The target is a carrier domain-containing protein from Bacteriovoracales, possibly a single domain of it.

Target sequence: MSSSLDIFKRIITDTEDIFIRIPITEIAGKEKLNDDLGIDSLGKVNLFYEISDELETGDDEDVAVSWSTVDDVLRYIDENKS

Starting nanobody, numbered sequentially: QVQLVESGGGLVRTGGSLRLSCAASGSTGPILAFKWYRQAPGLQREWIATIFRRGGTKYASSVEGRFTGSRENEETVYLYLNNLEPEDTAVYYCEVIIRGGSRRYWGQGTQVTVSS

Co-folded model of the target and the binder:
Amino acid sequence: MSSSLDIFKRIITDTEDIFIRIPITEIAGKEKLNDDLGIDSLGKVNLFYEISDELETGDDEDVAVSWSTVDDVLRYIDENKS
Amino acid sequence: QVQLVESGGGLVRTGGSLRLSCAASGSTGPILAFKWYRQAPGLQREWIATIFRRGGTKYASSVEGRFTGSRENEETVYLYLNNLEPEDTAVYYCEVIIRGGSRRYWGQGTQVTVSS
């Protein structure tokens, strides 16, 4: 079974247009999406829809507005993976 | 490059119905979601519906219960507008979210006019 961190890293790796500022192997969870990874507001929306496709969820993208760290995203993935 | 064509708008009386469609072409990857927006004169563009690749739908509270989105195929969705009110008068726009997308893509819009 894949951990939420493994799922997150796979999505980042499989999405050619997502660029992050640090090596993917260094992501542990406390990194800030914008300041550390370079994922801005548009990037968070795109990330939300990639996760929604992976997990087959139908939540409102406003869920992602509050995401500031990788851990915030991992919590969402944990809550929605089946 | 991606092109979006909205269609199906028109003039209807209060209580009427319309079916809007959005057709996307030129996508280089899966379309993860289609989003519908509308913009009335002098107002900001308002999100109204999302139709997810795998069938989920989400609606703004202003239209929930009256509007229904459905997916025809990978590149085409419909938005059924029922029980239309004059306040629904707007240009309706479609946006697509493409896997790995770094740009937002919009069509030219389709006008819906609801007369009293």

All structures and changes in binding described here come from computation, not experiment.

## Trial 1: F52W and R53F

The CDR2 mutations F52W and R53F were predicted to weaken binding to the target. They enlarged one aromatic ring and replaced a positive charge with another ring. Neither the starting nanobody nor the variant had a reliable pose, so contacts could not explain the decline.

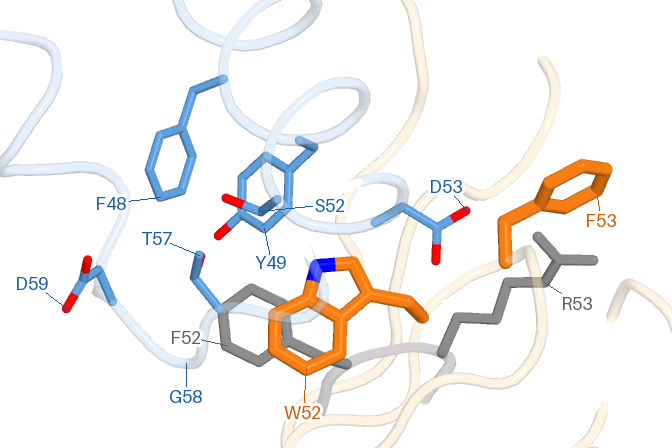
F52W and R53F near the target's Tyr49, Ser52 and Asp53, with old side chains in gray, new ones in orange and target residues in blue. Each close-up shows one of several predicted models, with close polar atoms joined by dashes; the text goes by what most predictions agree on, which may be fewer bonds.

## Trial 2: R54Q and R104L

R54Q in CDR2 and R104L in CDR3 together had no appreciable effect on predicted binding. Two positive charges were gone, but the binder's placement remained uncertain, and the starting design stayed the parent sequence.

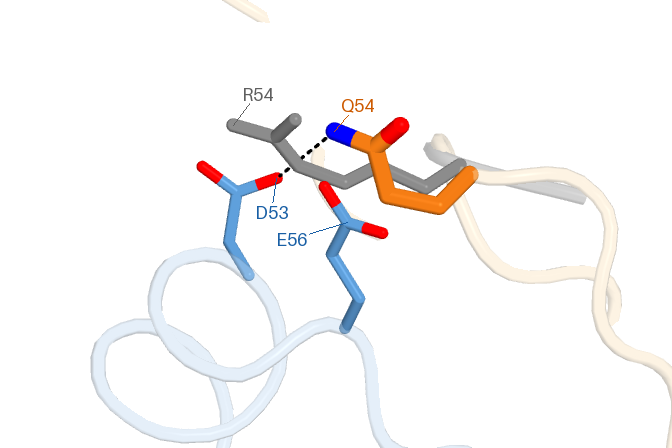
R54Q with the target's Asp53 and Glu56.

## Trial 3: L32F

L32F in CDR1 brought no real change in modelled binding. Swapping an aliphatic side chain for a ring did not settle the nanobody on the target, and the mutation was set aside.

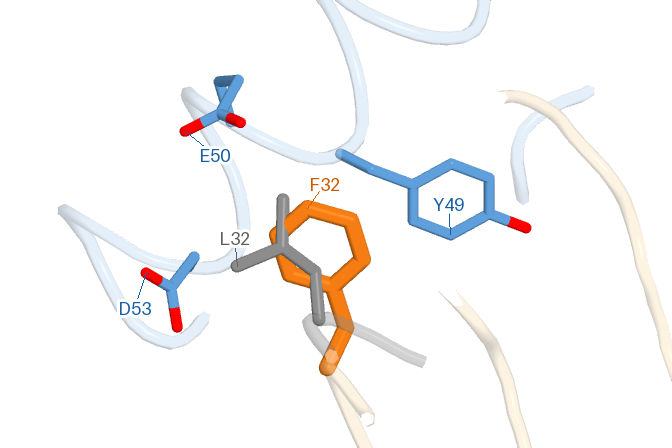
L32F with the target's Tyr49, Glu50 and Asp53.

## Trial 4: T50V and G100R

After T50V in CDR2 and G100R in CDR3, predicted binding deteriorated. The first removed a hydroxyl and the second replaced a flexible glycine with a long, charged residue. With no dependable pose, the cause was unclear.

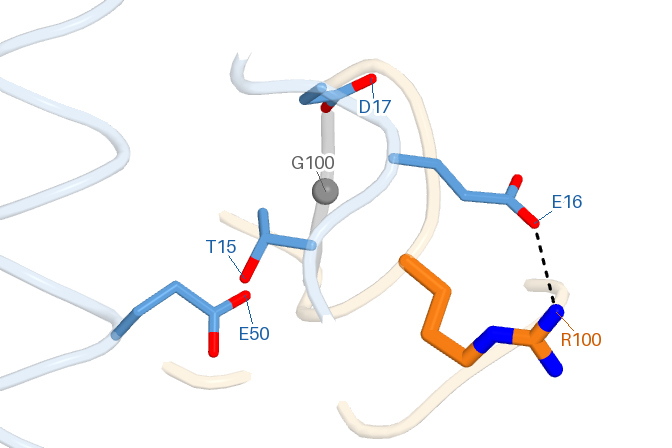
G100R with the target's Glu16, Asp17 and Glu50.

## Trial 5: L32F and K58R

For L32F paired with K58R in CDR2, the predicted binding outlook was positive, and the variant became the parent sequence. A credible pose emerged, with the binder's Phe32 resting against Tyr49, Glu50 and Asp53 on a target helix, and its Arg58 lying along the target's Gly58, Asp59 and Asp60 loop.

Arginine's broad, charged tip plausibly suited that acidic loop. Since L32F alone had been neutral, K58R seemed to make the difference, though it may have needed the new ring alongside it.

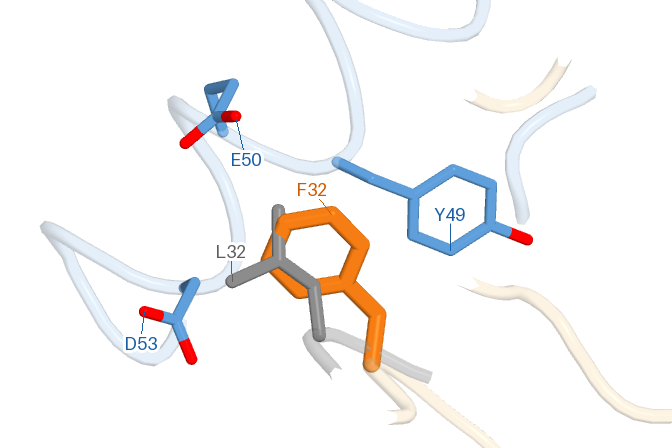
L32F beside the target's Tyr49, Glu50 and Asp53.

## Trial 6: F52I

With F52I, the binder was predicted to rank below the parent sequence. Its Phe52 had packed against the target's Gly58, whereas the isoleucine variant had no trustworthy pose. Glycine leaves the backbone exposed, and a flat ring may lie against it more easily than a branched side chain.

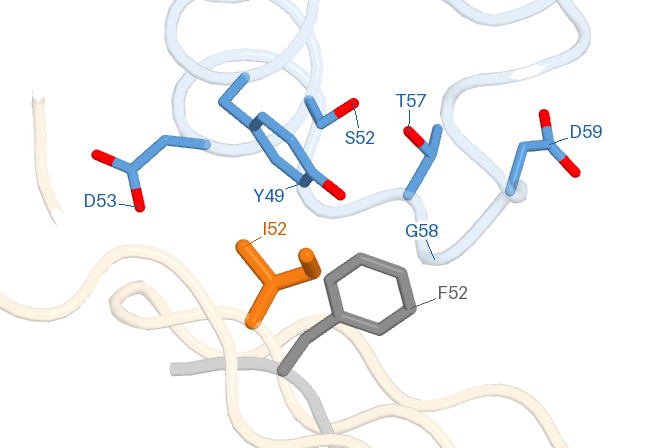
F52I near the target's Tyr49, Ser52 and Gly58.

## Trial 7: R58L and R99P

R58L in CDR2 and R99P in CDR3 were predicted to weaken binding sharply. The binder's Arg58 had covered the target's Gly58 to Asp60, and its Arg99 had formed a salt bridge with the target's Glu50. Both charges disappeared, as did the defined pose. Proline may also have constrained CDR3, but the effects could not be separated.

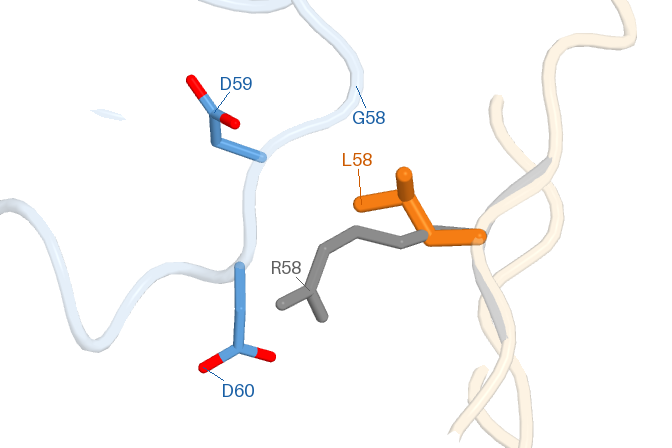
R58L laid onto the parent sequence's pose, with the target's Gly58, Asp59 and Asp60.

## Trial 8: I97L

I97L in CDR3 greatly weakened predicted binding. The binder's Ile97 had packed against the target's Tyr49, and with leucine the complex could no longer be placed reliably. The two residues are the same size but branch at different carbons, which suggested that shape mattered here as well as hydrophobicity.

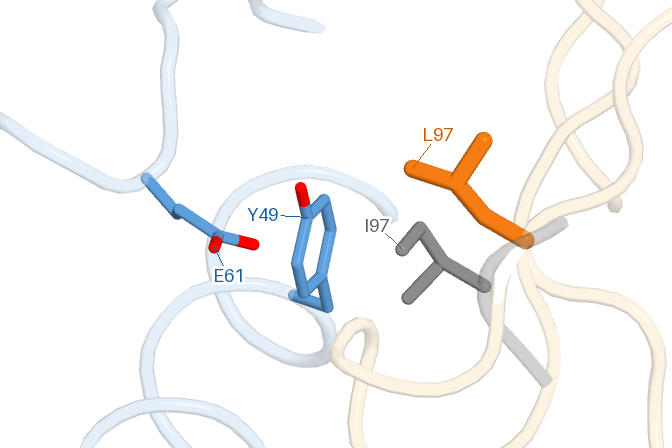
I97L with the target's Tyr49 and Glu61.

## Trial 9: R54A

R54A gave a worse binder in the prediction. The binder's Arg54 had made salt bridges to the target's Asp53 and Glu56, hydrogen-bonded to the Asp53 backbone and packed against Glu56. Alanine has neither the reach nor the charge for this, and the pose became uncertain. The earlier, neutral result involving R54Q had come before any clear interface existed.

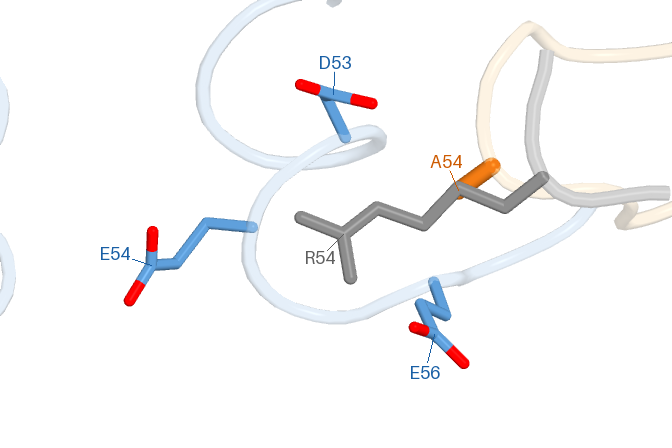
R54A with the target's Asp53, Glu54 and Glu56.

## Trial 10: F32G

Modelled binding deteriorated after F32G. Glycine removed the ring that had spanned the target's Tyr49, Glu50 and Asp53, and no convincing pose remained. Although phenylalanine had not been enough by itself, it appeared to supply useful packing in this complex.

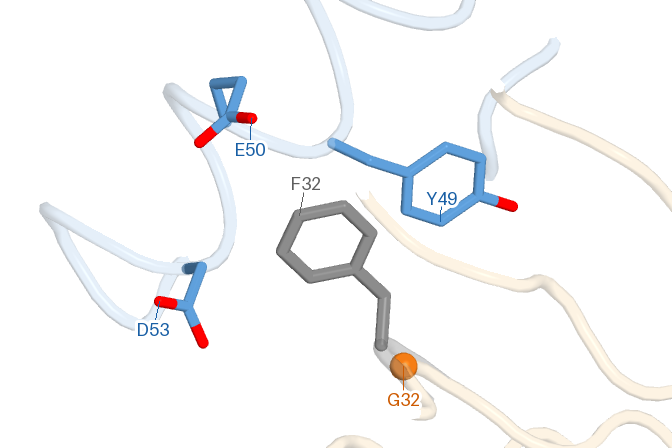
F32G laid onto the parent sequence's pose, with the target's Tyr49, Glu50 and Asp53.

## Trial 11: R99G and G101S

The predicted outlook for R99G with G101S, both in CDR3, was negative. In the parent sequence, Arg99 had paired with the target's Glu50, and the backbone of Gly101 had hydrogen-bonded to the target's Asn46. The variant lacked a well-defined pose. Losing the salt bridge or altering the loop's flexibility could each have been responsible.

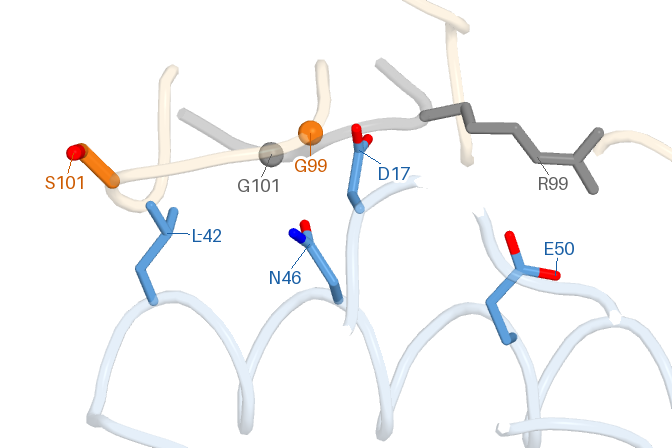
R99G and G101S with the target's Leu42, Asn46 and Glu50.

## Trial 12: F52H

With F52H, the binder was predicted to rank above the parent sequence, and took its place. Phenylalanine had only packed against the target's Gly58. Histidine kept that contact, added packing against Tyr49, and hydrogen-bonded to the target's Ser52 and the backbone of Asp59.

Nearby, the binder's framework Trp47 and CDR2 Thr50 gained hydrogen bonds to the target's Asp60, while its Gly100 lost a backbone hydrogen bond to Asn46. A compact, polar ring seemed to suit this site, offering a flat face that isoleucine lacked and hydrogen bonds that phenylalanine could not make.

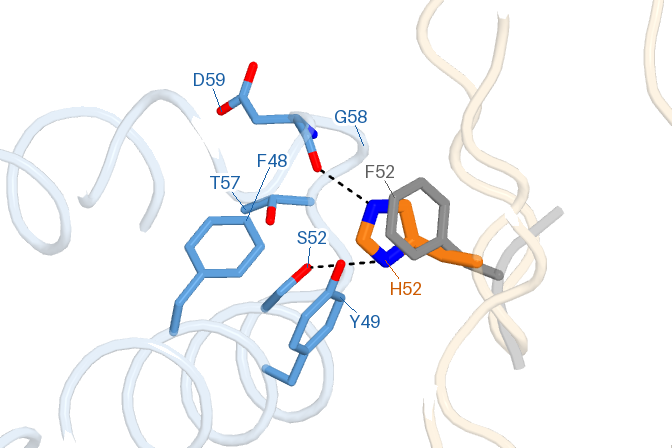
F52H with the target's Tyr49, Ser52, Gly58 and Asp59.

## Trial 13: A33I and G56A

A33I in CDR1 and G56A in CDR2 were predicted to weaken binding substantially. The binder's Ile33 still touched the target's Tyr49, as alanine had, and its Ala56 packed against Glu56 where glycine had only grazed Thr57 and Gly58.

However, the nanobody shifted. Its Trp47 and His52 picked up other contacts, but Trp47 left the target's Asp60 and Lys35 lost its salt bridge to Glu61. Added bulk at either position may have displaced the binder.

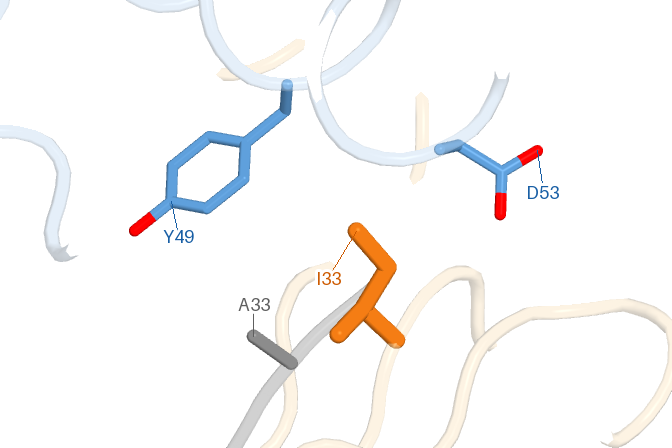
A33I with the target's Tyr49 and Asp53.

## Trial 14: K35N

K35N in CDR1 severely weakened predicted binding. The binder's Lys35 had formed salt bridges with both Asp60 and Glu61 of the target. Asparagine is shorter and uncharged, and the variant had no reliable pose, suggesting that this acidic pair needed a positive partner.

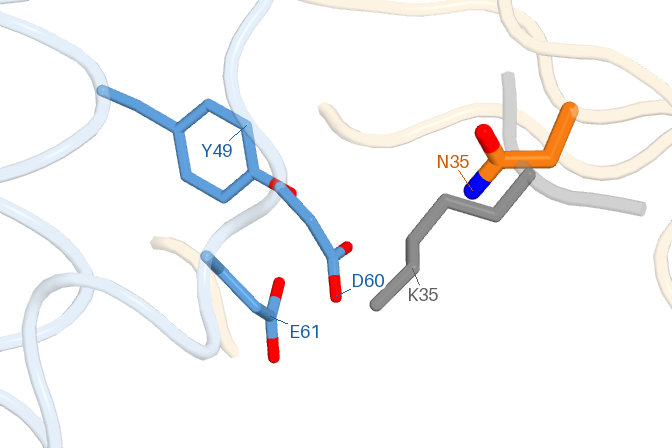
K35N with the target's Tyr49, Asp60 and Glu61.

## Trial 15: A33I and R103Q

A33I with R103Q in CDR3 made for a much worse predicted binder, and one that could not be placed with confidence. The binder's Ala33 had sat against the target's Tyr49, while its Arg103 had packed on Val45 and paired with Glu61. Crowding and lost charge were both possible causes.

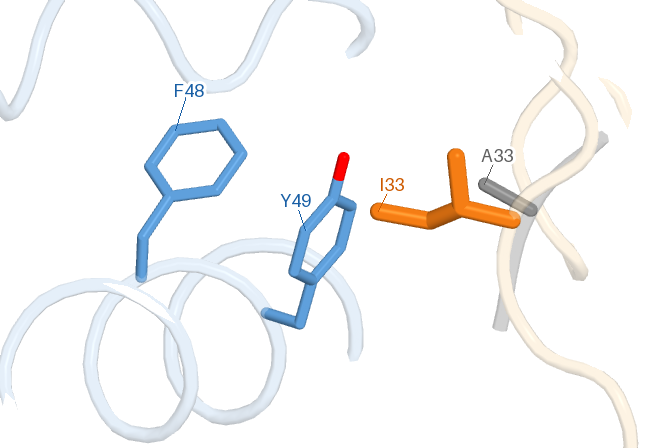
A33I laid onto the parent sequence's pose, with the target's Phe48 and Tyr49.

## Trial 16: P30R and A33I

After the CDR1 mutations P30R and A33I, computed binding deteriorated markedly. The binder's Pro30 had made no consistent contact, and arginine merely brushed the target's Glu16. Ile33 hardly reached Tyr49 and Asp53, where alanine had packed against the tyrosine.

The pose shifted again. Despite new contacts from the binder's His52 and Arg53, the links from Trp47 to Asp60 and from Lys35 to Glu61 broke, echoing trial 13.

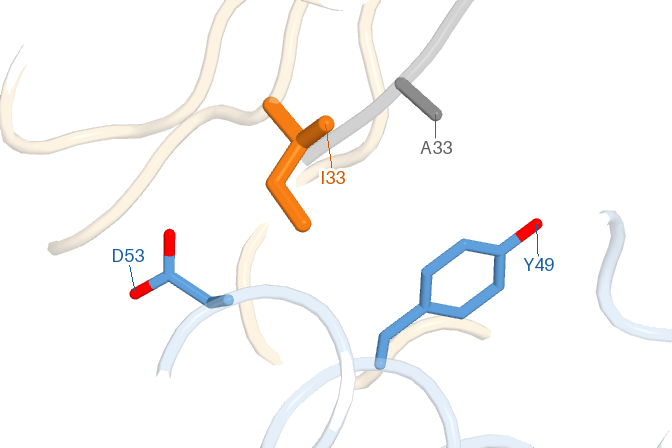
A33I beside the target's Tyr49 and Asp53.

## Trial 17: F32L, K35Y and I97L

For F32L, K35Y and I97L combined, the predicted outlook was strongly negative. They altered two binder residues that had packed on the target's Tyr49 and removed the charge facing Asp60 and Glu61. No clear pose survived. I97L had already been damaging alone, so this said little about the other two.

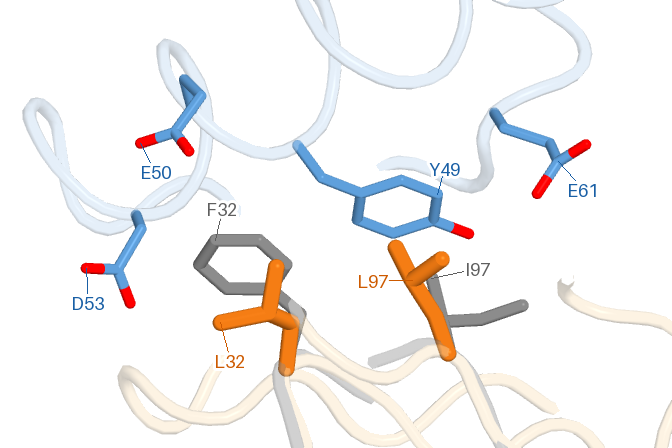
F32L and I97L laid onto the parent sequence's pose, with the target's Tyr49, Glu50, Asp53 and Glu61.

## Trial 18: A33I

With A33I alone, the binder was predicted to rank far below the parent sequence. Alanine's packing against the target's Tyr49 gave way to an uncertain pose, probably because there was too little room for isoleucine. This mutation could therefore account for the declines in trials 13, 15 and 16, leaving its companions there unjudged.

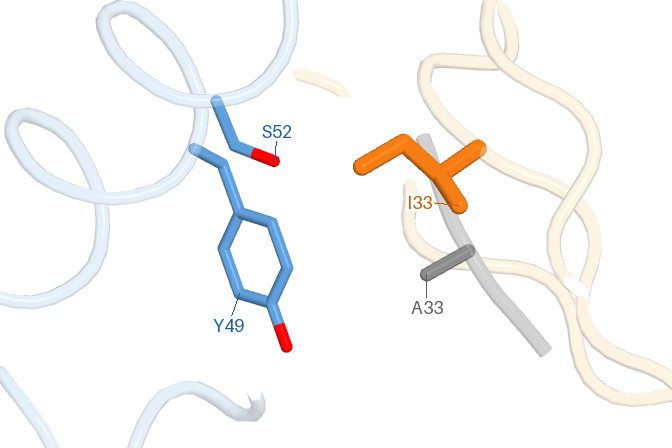
A33I with the target's Tyr49 and Ser52.

## Trial 19: P30R, R54K and S102A

P30R in CDR1, R54K in CDR2 and S102A in CDR3 were predicted to strengthen binding, and all three were kept. The binder's Arg30 formed a salt bridge with the target's Asp53, and its Ala102 packed against Asn46, at two positions that had lacked steady contacts.

Lys54 retained arginine's packing on Asp53 and Glu56 and its hydrogen bond to the Asp53 backbone, but not the salt bridges. The binder's His52 gained packing against Phe48 and lost its hydrogen bond to the target's Ser52. The new contacts may have outweighed the losses, though no mutation could be credited individually.

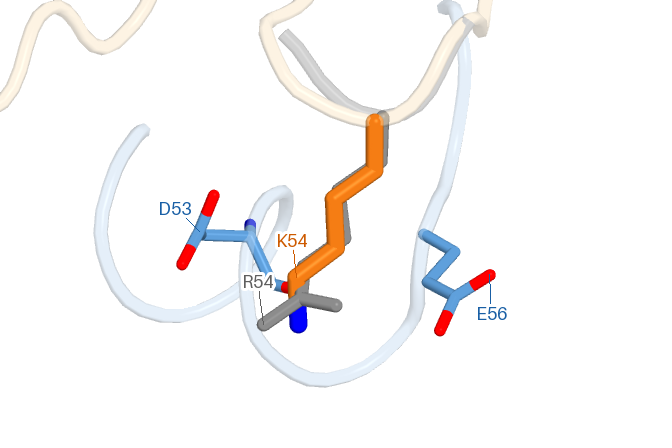
R54K with the target's Asp53 and Glu56.

## The resulting nanobody

The best design overall carried P30R, L32F, F52H, R54K, K58R and S102A. It was predicted to bind far better than the starting nanobody, with moderate confidence in the modelled interface.

Final sequence: QVQLVESGGGLVRTGGSLRLSCAASGSTGRIFAFKWYRQAPGLQREWIATIHRKGGTRYASSVEGRFTGSRENEETVYLYLNNLEPEDTAVYYCEVIIRGGARRYWGQGTQVTVSS

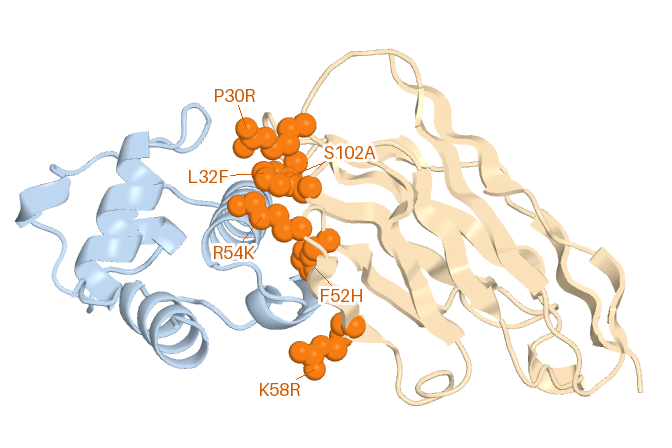
The final complex, with the target in pale blue, the binder in pale orange and side chains that differ from the start as orange spheres.

## What this target wants

The predictions favored a close fit around the target's Tyr49, which was contacted by the binder's Phe32, Ala33, His52 and Ile97. That meant a ring at position 32, a small side chain at 33, isoleucine's branching at 97, and a compact polar ring at 52 that could also hydrogen-bond to the target's loop backbone.

Around this patch, they favored long, positive side chains facing acidic residues. The binder's Lys35 paired with Asp60 and Glu61, Arg30 and Arg53 with Asp53, Arg58 with Asp59, Arg99 with Glu50, and Arg104 with Glu61, while Lys54 lay against Asp53 and Glu56. Among these positions, 35 and 54 had the most direct support, from single mutations. The binder's Trp47 and Thr50 added hydrogen bonds to Asp60.

The changes to avoid, by these predictions, were isoleucine at binder positions 33 or 52, leucine at 97, glycine at 32, and short, neutral replacements at 35 or 54. Variants that lost Arg58 or Arg99 also fared poorly, although always alongside another mutation.